The target was a Bacillus thioesterase, possibly just one domain of it: MKFNKCEQETVMVFDMEKGCWCCFTNVPSHIQVFTSKVMEVSGLITILAEHEGTPTAIQVSLFKEDINLREALKKQCVMSEV

The starting binder was an antibody Fv with these chains: VH: DVQLQESGPGLVKPSQSLSLTCSVTGYSITGGGFWNWIRQFPGNKLEWMGYIHSNGIIDYNPSLKNRVSITRDTSKNQFFLKLNSVTAEDTARYYCTRYYKAEDYWGQGTLVTVSA VL: DIVMTQSQKFMSTSVGDRVSITCKASQNIYSVLAWYQQKPGQSPKLLIYSASKRVTGVPDRFTGSGSGTDFTLTINNMKSEDLADYFCQQLYVLPFTFGAGTKLELK

The two are predicted to dock like this:
């Protein structure tokens, strides 16, 4: 299943009870980033959708607040100013 | 240092249940990582059986056809394996392991023999 | 399930040799692959994660390479302490599956 650009999004929800991020993305470049880092961050990938054997949507569980929200927001500001 | 130690009966009769304990020292089983059971058959083949994650999520290898149960007691810092309806094909060395952020810890393993 | 195939069960080698152990995945696992070393009488030990990254303390003579479906563990300047069984494992999607192992032996 493919997704149009307007349907593409990344959602990150923190579950305080479990102390983990439940992340969803169907953005191709974000899928690559999560997949390349999954062992380093002890994540768990679930494939939610595919097209011709390539994942087009995934869910990633990240145990801690290892996602540096401050650095992620900083990167967005730098991209906006360029 | 994180240390894992398997314990339990080394001999189990066919059709009964295999029960093992992993006792963990040096780190809390709720503090991070995947807490796995992995077994090694005669002939050295390895099989991942399942995990309980530090956040409480549990996943099993479907090859075990719902015979497997993984639980924990966080107050004792232990997690457990139960395998029902065993046969001689379940004879193996059973390891408990932790995987977390490119760190890997294995117990010494405990041999479980299924024999009449 | 993703099948991990180590086509050579045994490999004969000599001290000082360059040895390459292969592992093939039945589908694309990107680089989400681990290599383990198991010496006789010991538990497996993680050497390489993310296909090419060495765990701290692993000698640099161990090199992991490959992505997608074809992966290689290379040992440069083989030493006697490297005689062991070597296993690959994919950690991309459940269930996490191992290759059958490759045993290094002296020629």
């Amino acid at each position: 299943m493919k997704f149009n650009k307007c349907e593409q999004e990344t959602v990150m929800v923190f579950d305080m009870e479990k102390g983990c991020w439940c992340c969803f993305t169907n953005v191709p470049s974000h899928i690559q980033v999560f997949t390349s880092k999954v062992m380093e961050v002890s994540g768990l990938i679930t494939i939610l959708a595919e097209h011709e054997g390539t994942p087009t949507a995934i869910q990633v569980s990240l145990f801690k607040e290892d996602i540096n929200l401050r650095e992620a927001l900083k990167k967005q500001c730098v991209m906006s100013e360029v | 240092d994180v240390q894992l130690q398997e314990s339990g009966p080394g001999l189990v009769k066919p059709s009964q249940s295999l029960s093992l304990t992993c006792s963990v020292t040096g780190y809390s089983i709720t503090g991070g990582g995947f807490w796995n059971w992995i077994r090694q058959f005669p002939g050295n083949k390895l099989e991942w059986m399942g995990y309980i994650h530090s956040n409480g999520i549990i996943d099993y290898n479907p090859s075990l056809k719902n015979r497997v149960s993984i639980t924990r007691d966080t107050s004792k810092n232990q997690f457990f394996l139960k395998l029902n309806s065993v046969t001689a094909e379940d004879t193996a060395r059973y390891y408990c392991t932790r995987y977390y952020k490119a760190e890997d810890y294995w117990g010494q393993g405990t041999l479980v023999t299924v024999s009449a | 399930d993703i099948v991990m195939t180590q086509s050579q069960k045994f490999m004969s080698t000599s001290v000082g040799d360059r040895v390459s152990i292969t592992c093939k995945a039945s589908q694309n696992i990107y680089s989400v692959l681990a290599w383990y070393q198991q010496k006789p009488g010991q538990s497996p030990k993680l050497l390489i994660y993310s296909a090419s990254k060495r765990v701290t303390g692993v000698p640099d003579r161990f090199t992991g390479s490959g992505s997608g479906t074809d992966f290689t563990l290379t040992i440069n300047n083989m030493k006697s302490e490297d005689l062991a069984d070597y296993f690959c494992q994919q950690l991309y999607v459940l269930p996490f599956t191992f290759g059958a192992g490759t045993k290094l032996e002296l020629k």

The site combined a helical stretch around T35, M39 and E40, strand residues including L44, I45, I47, P55 and F63, and nearby S42 and D66. Binder residues here carry VH or VL, and all others belong to the target. Numbering runs sequentially along each chain. The structures were modeled, so every effect on binding is a prediction rather than a measurement.

We began in CDR-L1 with VL Q27Y and VL N28L, replacing residues that had no steady target contact. The pair was predicted to boost binding and became the running best. The tyrosine lay against I47, E50, G53 and P55 and hydrogen-bonded to E50, while the leucine met T54. Together they probably helped by covering more target surface.

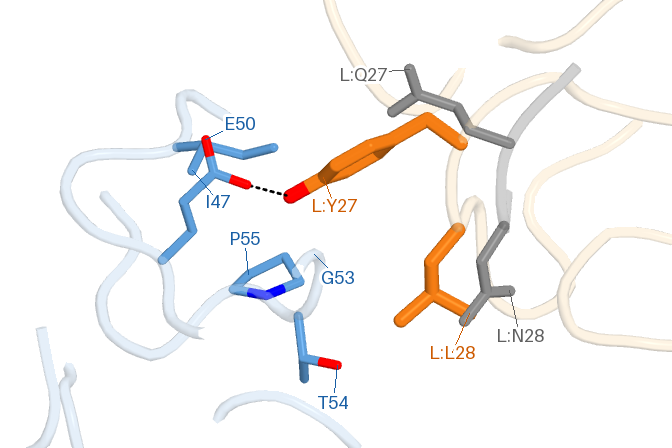
VL Q27Y and VL N28L beside I47, E50, G53, T54 and P55, with old side chains gray, new ones orange and target residues blue. The close-ups each come from a single predicted structure, whose polar contacts are dashed; the description keeps to bonds found in a majority of the models.

Next came VL Y27S, removing that new tyrosine, with VL Y30L, whose ring had rested on T35 and P55. Predicted binding diminished, and both were dropped. The leucine kept those neighbors, but the serine lost hold of the target, and VL Y92 left T35. Giving up either ring could have been costly.

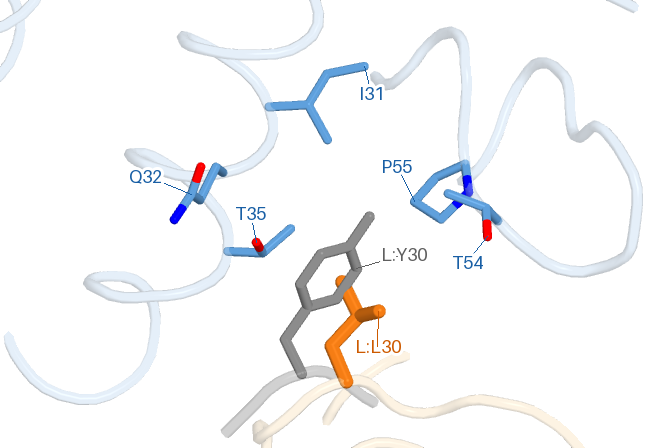
VL Y30L near I31, Q32, T35, T54 and P55.

Another variant paired VH Y99S with VL S50W. The tyrosine had hydrogen-bonded to the M39 backbone, while the serine had only grazed S36 and M39. This was predicted to diminish binding sharply. The tryptophan reached V38 and M39 and made its own backbone bond, but VH S99 made no lasting contact, and the salt bridge from VH K101 to D66 disappeared. The relocated bulk may have unsettled CDR-H3, and we kept the running best.

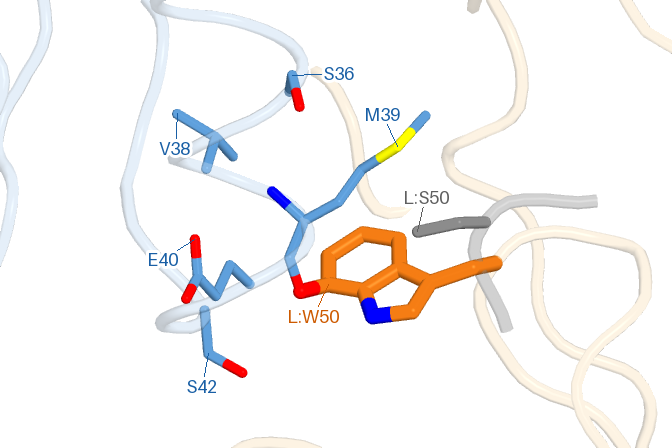
VL S50W with S36, V38, M39, E40 and S42.

VL Y30A and VL Y92T then replaced tyrosines that shared T35 and P55, the latter also touching I45 and I47. Modeled binding fell steeply, so neither stayed. The alanine touched T35 and I47, and the threonine I45 and I47, but both lost P55, and the D66 salt bridge broke. Small side chains probably could not cover this patch as the rings had.

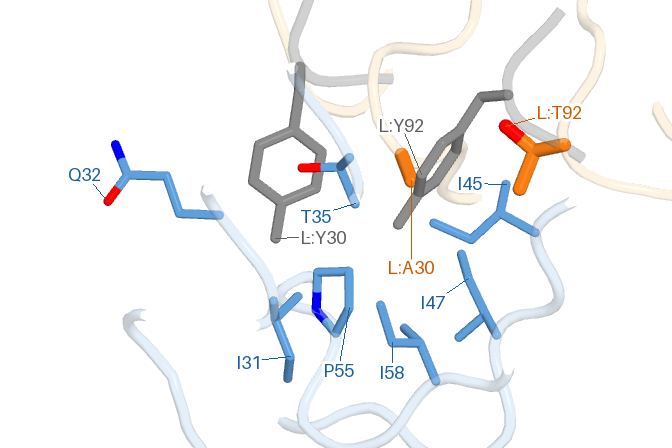
VL Y92T and VL Y30A among I31, T35, I45, I47 and P55.

With VL L28F and VL L94N, we exchanged the leucines against T54 and L44, respectively. The predicted loss was large, and the variant was discarded. The phenylalanine merely brushed G53, the asparagine found no steady partner, and VL F96 also left L44. A polar amide plausibly suited that greasy spot poorly, though the ring may share the blame.

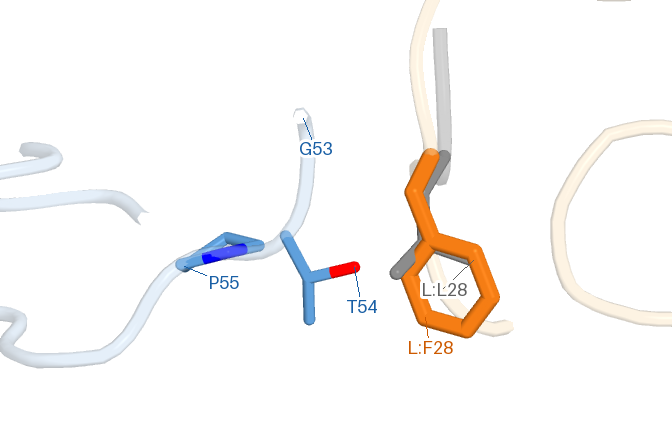
VL L28F alongside G53, T54 and P55.

VL L28Q and VL F96M again replaced the T54 contact, this time along with the ring against L44. They were predicted to diminish binding and went no further. The glutamine only skimmed G53, and the methionine made no consistent contact. Both flexible side chains seemed to sacrifice nonpolar packing.

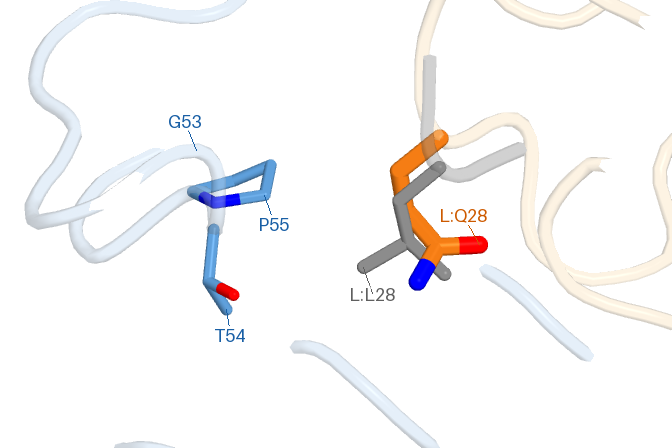
VL L28Q next to G53, T54 and P55.

VH A102M lengthened a CDR-H3 residue that scarcely reached M39. Predicted binding was essentially unchanged, and the alanine stayed. The methionine did not engage the target, suggesting that extra length had little to offer here.

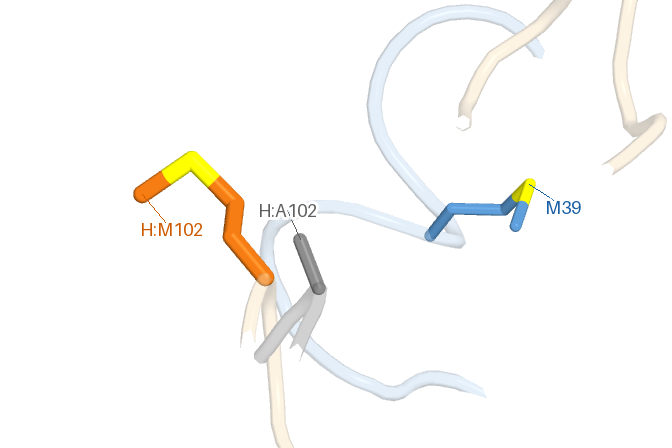
VH A102M and the target's M39.

Then came VL L28I, at the T54 contact, and VL L33H, at a residue just grazing M39. The prediction hardly moved, so the running best stood. The isoleucine settled against P55, and the histidine remained marginal. A similar aliphatic side chain apparently could serve at VL 28.

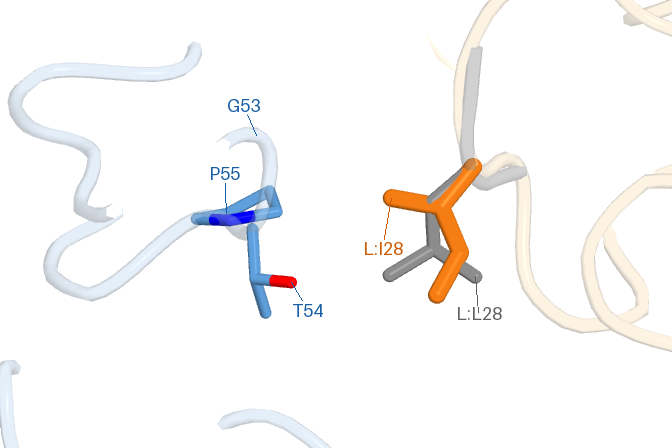
VL L28I by G53, T54 and P55.

VL Y92F removed just the hydroxyl from the ring against T35, I45, I47 and P55. This change was predicted to boost binding and joined the running best. The phenylalanine kept all those neighbors, and VL Y30 gained I31. A likely explanation is that this largely nonpolar patch favored a ring with no polar group to bury.

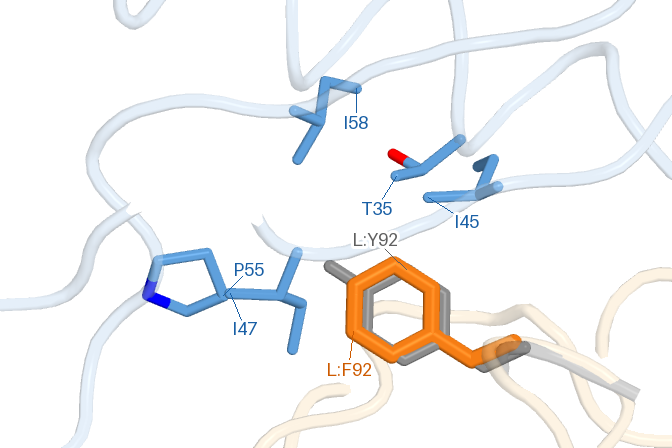
VL Y92F amid T35, I45, I47, P55 and I58.

VH K101R came with VL L91A. The lysine had formed the D66 salt bridge and a backbone hydrogen bond to S42, and the leucine had leaned on M39. Modeled binding stayed about level, and the pair was set aside. The arginine preserved both interactions and added a bond to the E65 backbone, while the alanine still touched M39. Either positive side chain seemed able to partner D66.

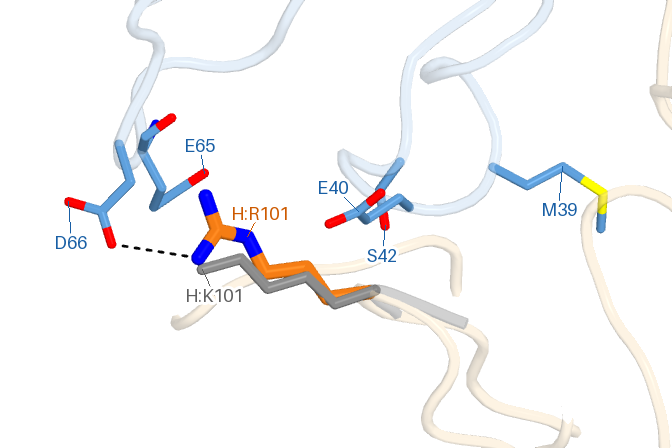
VH K101R with M39, E40, S42, E65 and D66.

VL S50Y returned to the serine on the fringe of S36 and M39. Alone, it was predicted to diminish binding, and the serine was retained. Yet the tyrosine pressed against T35, S36 and M39, and VL Y49 gained a hydrogen bond to E40. The contacts did not explain the loss, though crowding would fit the earlier tryptophan variant too.

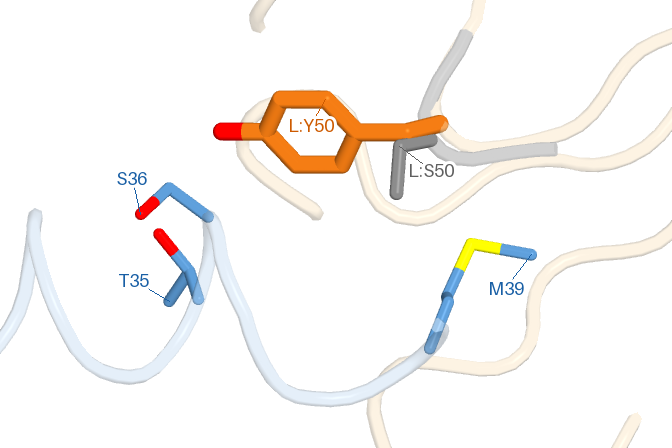
VL S50Y facing T35, S36 and M39.

In CDR-L3, VL V93T and VL F96W altered the valine against I45 and I47 and the ring against L44. They made little predicted difference and were not kept. The threonine held only I47, and the tryptophan hardly reached L44. New VH contacts with K18, V41 and S42 may have compensated.

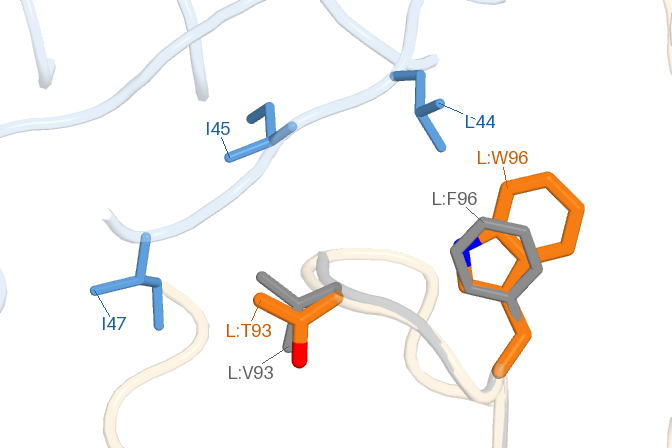
VL V93T and VL F96W near L44, I45 and I47.

VH H53D replaced a histidine against F63, while VL L91A again shortened the leucine on M39. This combination was predicted to boost binding and became the running best. Both residues kept their partners. VH Y100 now met S42 and F63, and VH K101 met V41, although VH N55 left F63. Smaller side chains perhaps let CDR-H3 settle closer, but neither change was tested alone.

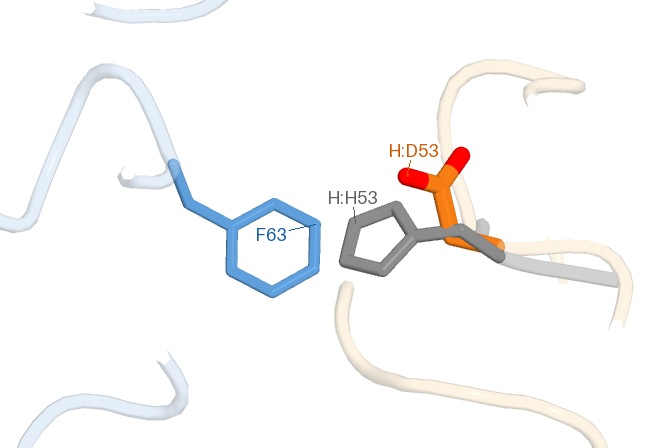
VH H53D beside the target's F63.

We then tried VL Y30L by itself, where the tyrosine now spanned I31, Q32, T35 and P55. Binding diminished in the prediction, so the tyrosine remained. The leucine held only T35, while VL Y27 lost I47 and P55, and VL F92 lost T35. The ring probably supported its aromatic neighbors as well as covering the target.

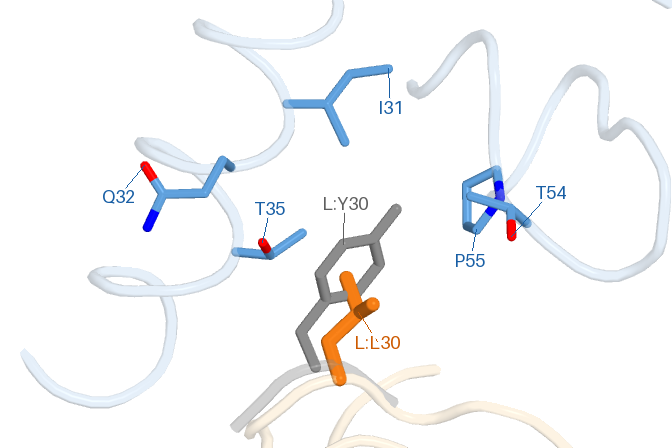
VL Y30L with I31, Q32, T35, T54 and P55.

VL L33I and VL A91G changed a leucine at the edge of M39 and the alanine resting on it. Predicted binding was much the same, and neither was adopted. Both new residues only grazed M39, suggesting that little depended on their side chains.

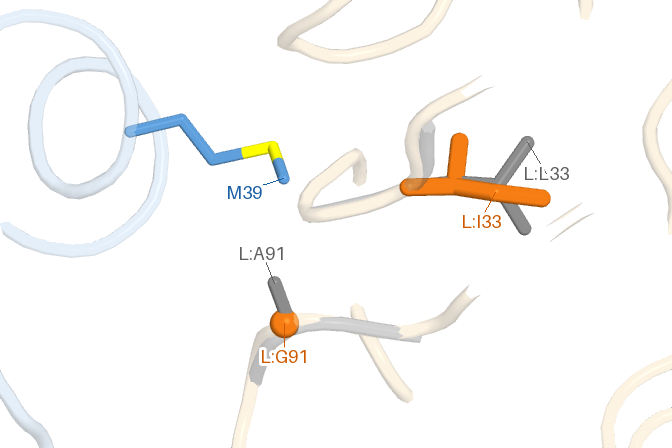
VL A91G and VL L33I around M39.

The best design overall carried VH H53D with VL Q27Y, VL N28L, VL L91A and VL Y92F. It was predicted to bind far better than the start, with a confidently modeled interface.

Its sequences were: VH: DVQLQESGPGLVKPSQSLSLTCSVTGYSITGGGFWNWIRQFPGNKLEWMGYIDSNGIIDYNPSLKNRVSITRDTSKNQFFLKLNSVTAEDTARYYCTRYYKAEDYWGQGTLVTVSA VL: DIVMTQSQKFMSTSVGDRVSITCKASYLIYSVLAWYQQKPGQSPKLLIYSASKRVTGVPDRFTGSGSGTDFTLTINNMKSEDLADYFCQQAFVLPFTFGAGTKLELK

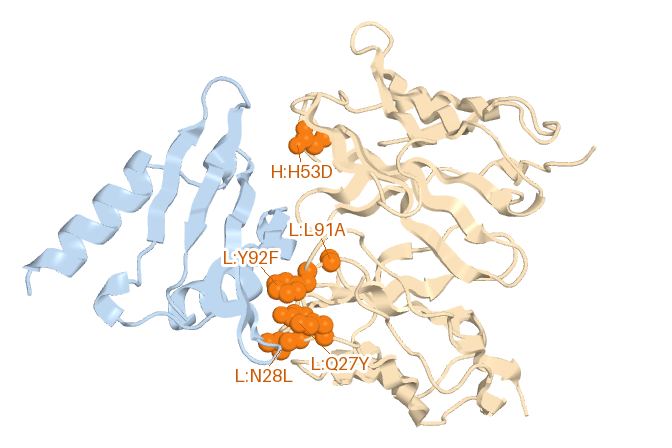
The whole final complex, with the target pale blue, the binder pale orange and side chains that differ from the start as orange spheres.

So what did this target want? The predictions favored aromatic coverage of the patch around T35, I45, I47 and P55: tyrosine at VL 30, phenylalanine at VL 92, and a tyrosine at VL 27 that also bonded to E50. They favored leucine or isoleucine at VL 28, and keeping VL L94 and VL F96 against L44, although that evidence came from paired changes.

On the VH side, the favored designs kept VH Y99 bonded to the M39 backbone and a positive residue at VH 101 opposite D66. VH D53 beside F63 did well together with VL A91. The models argued against shrinking the aromatic cluster, stripping nonpolar contacts from L44, or placing a large ring at VL 50, where more contact still came with weaker predicted binding.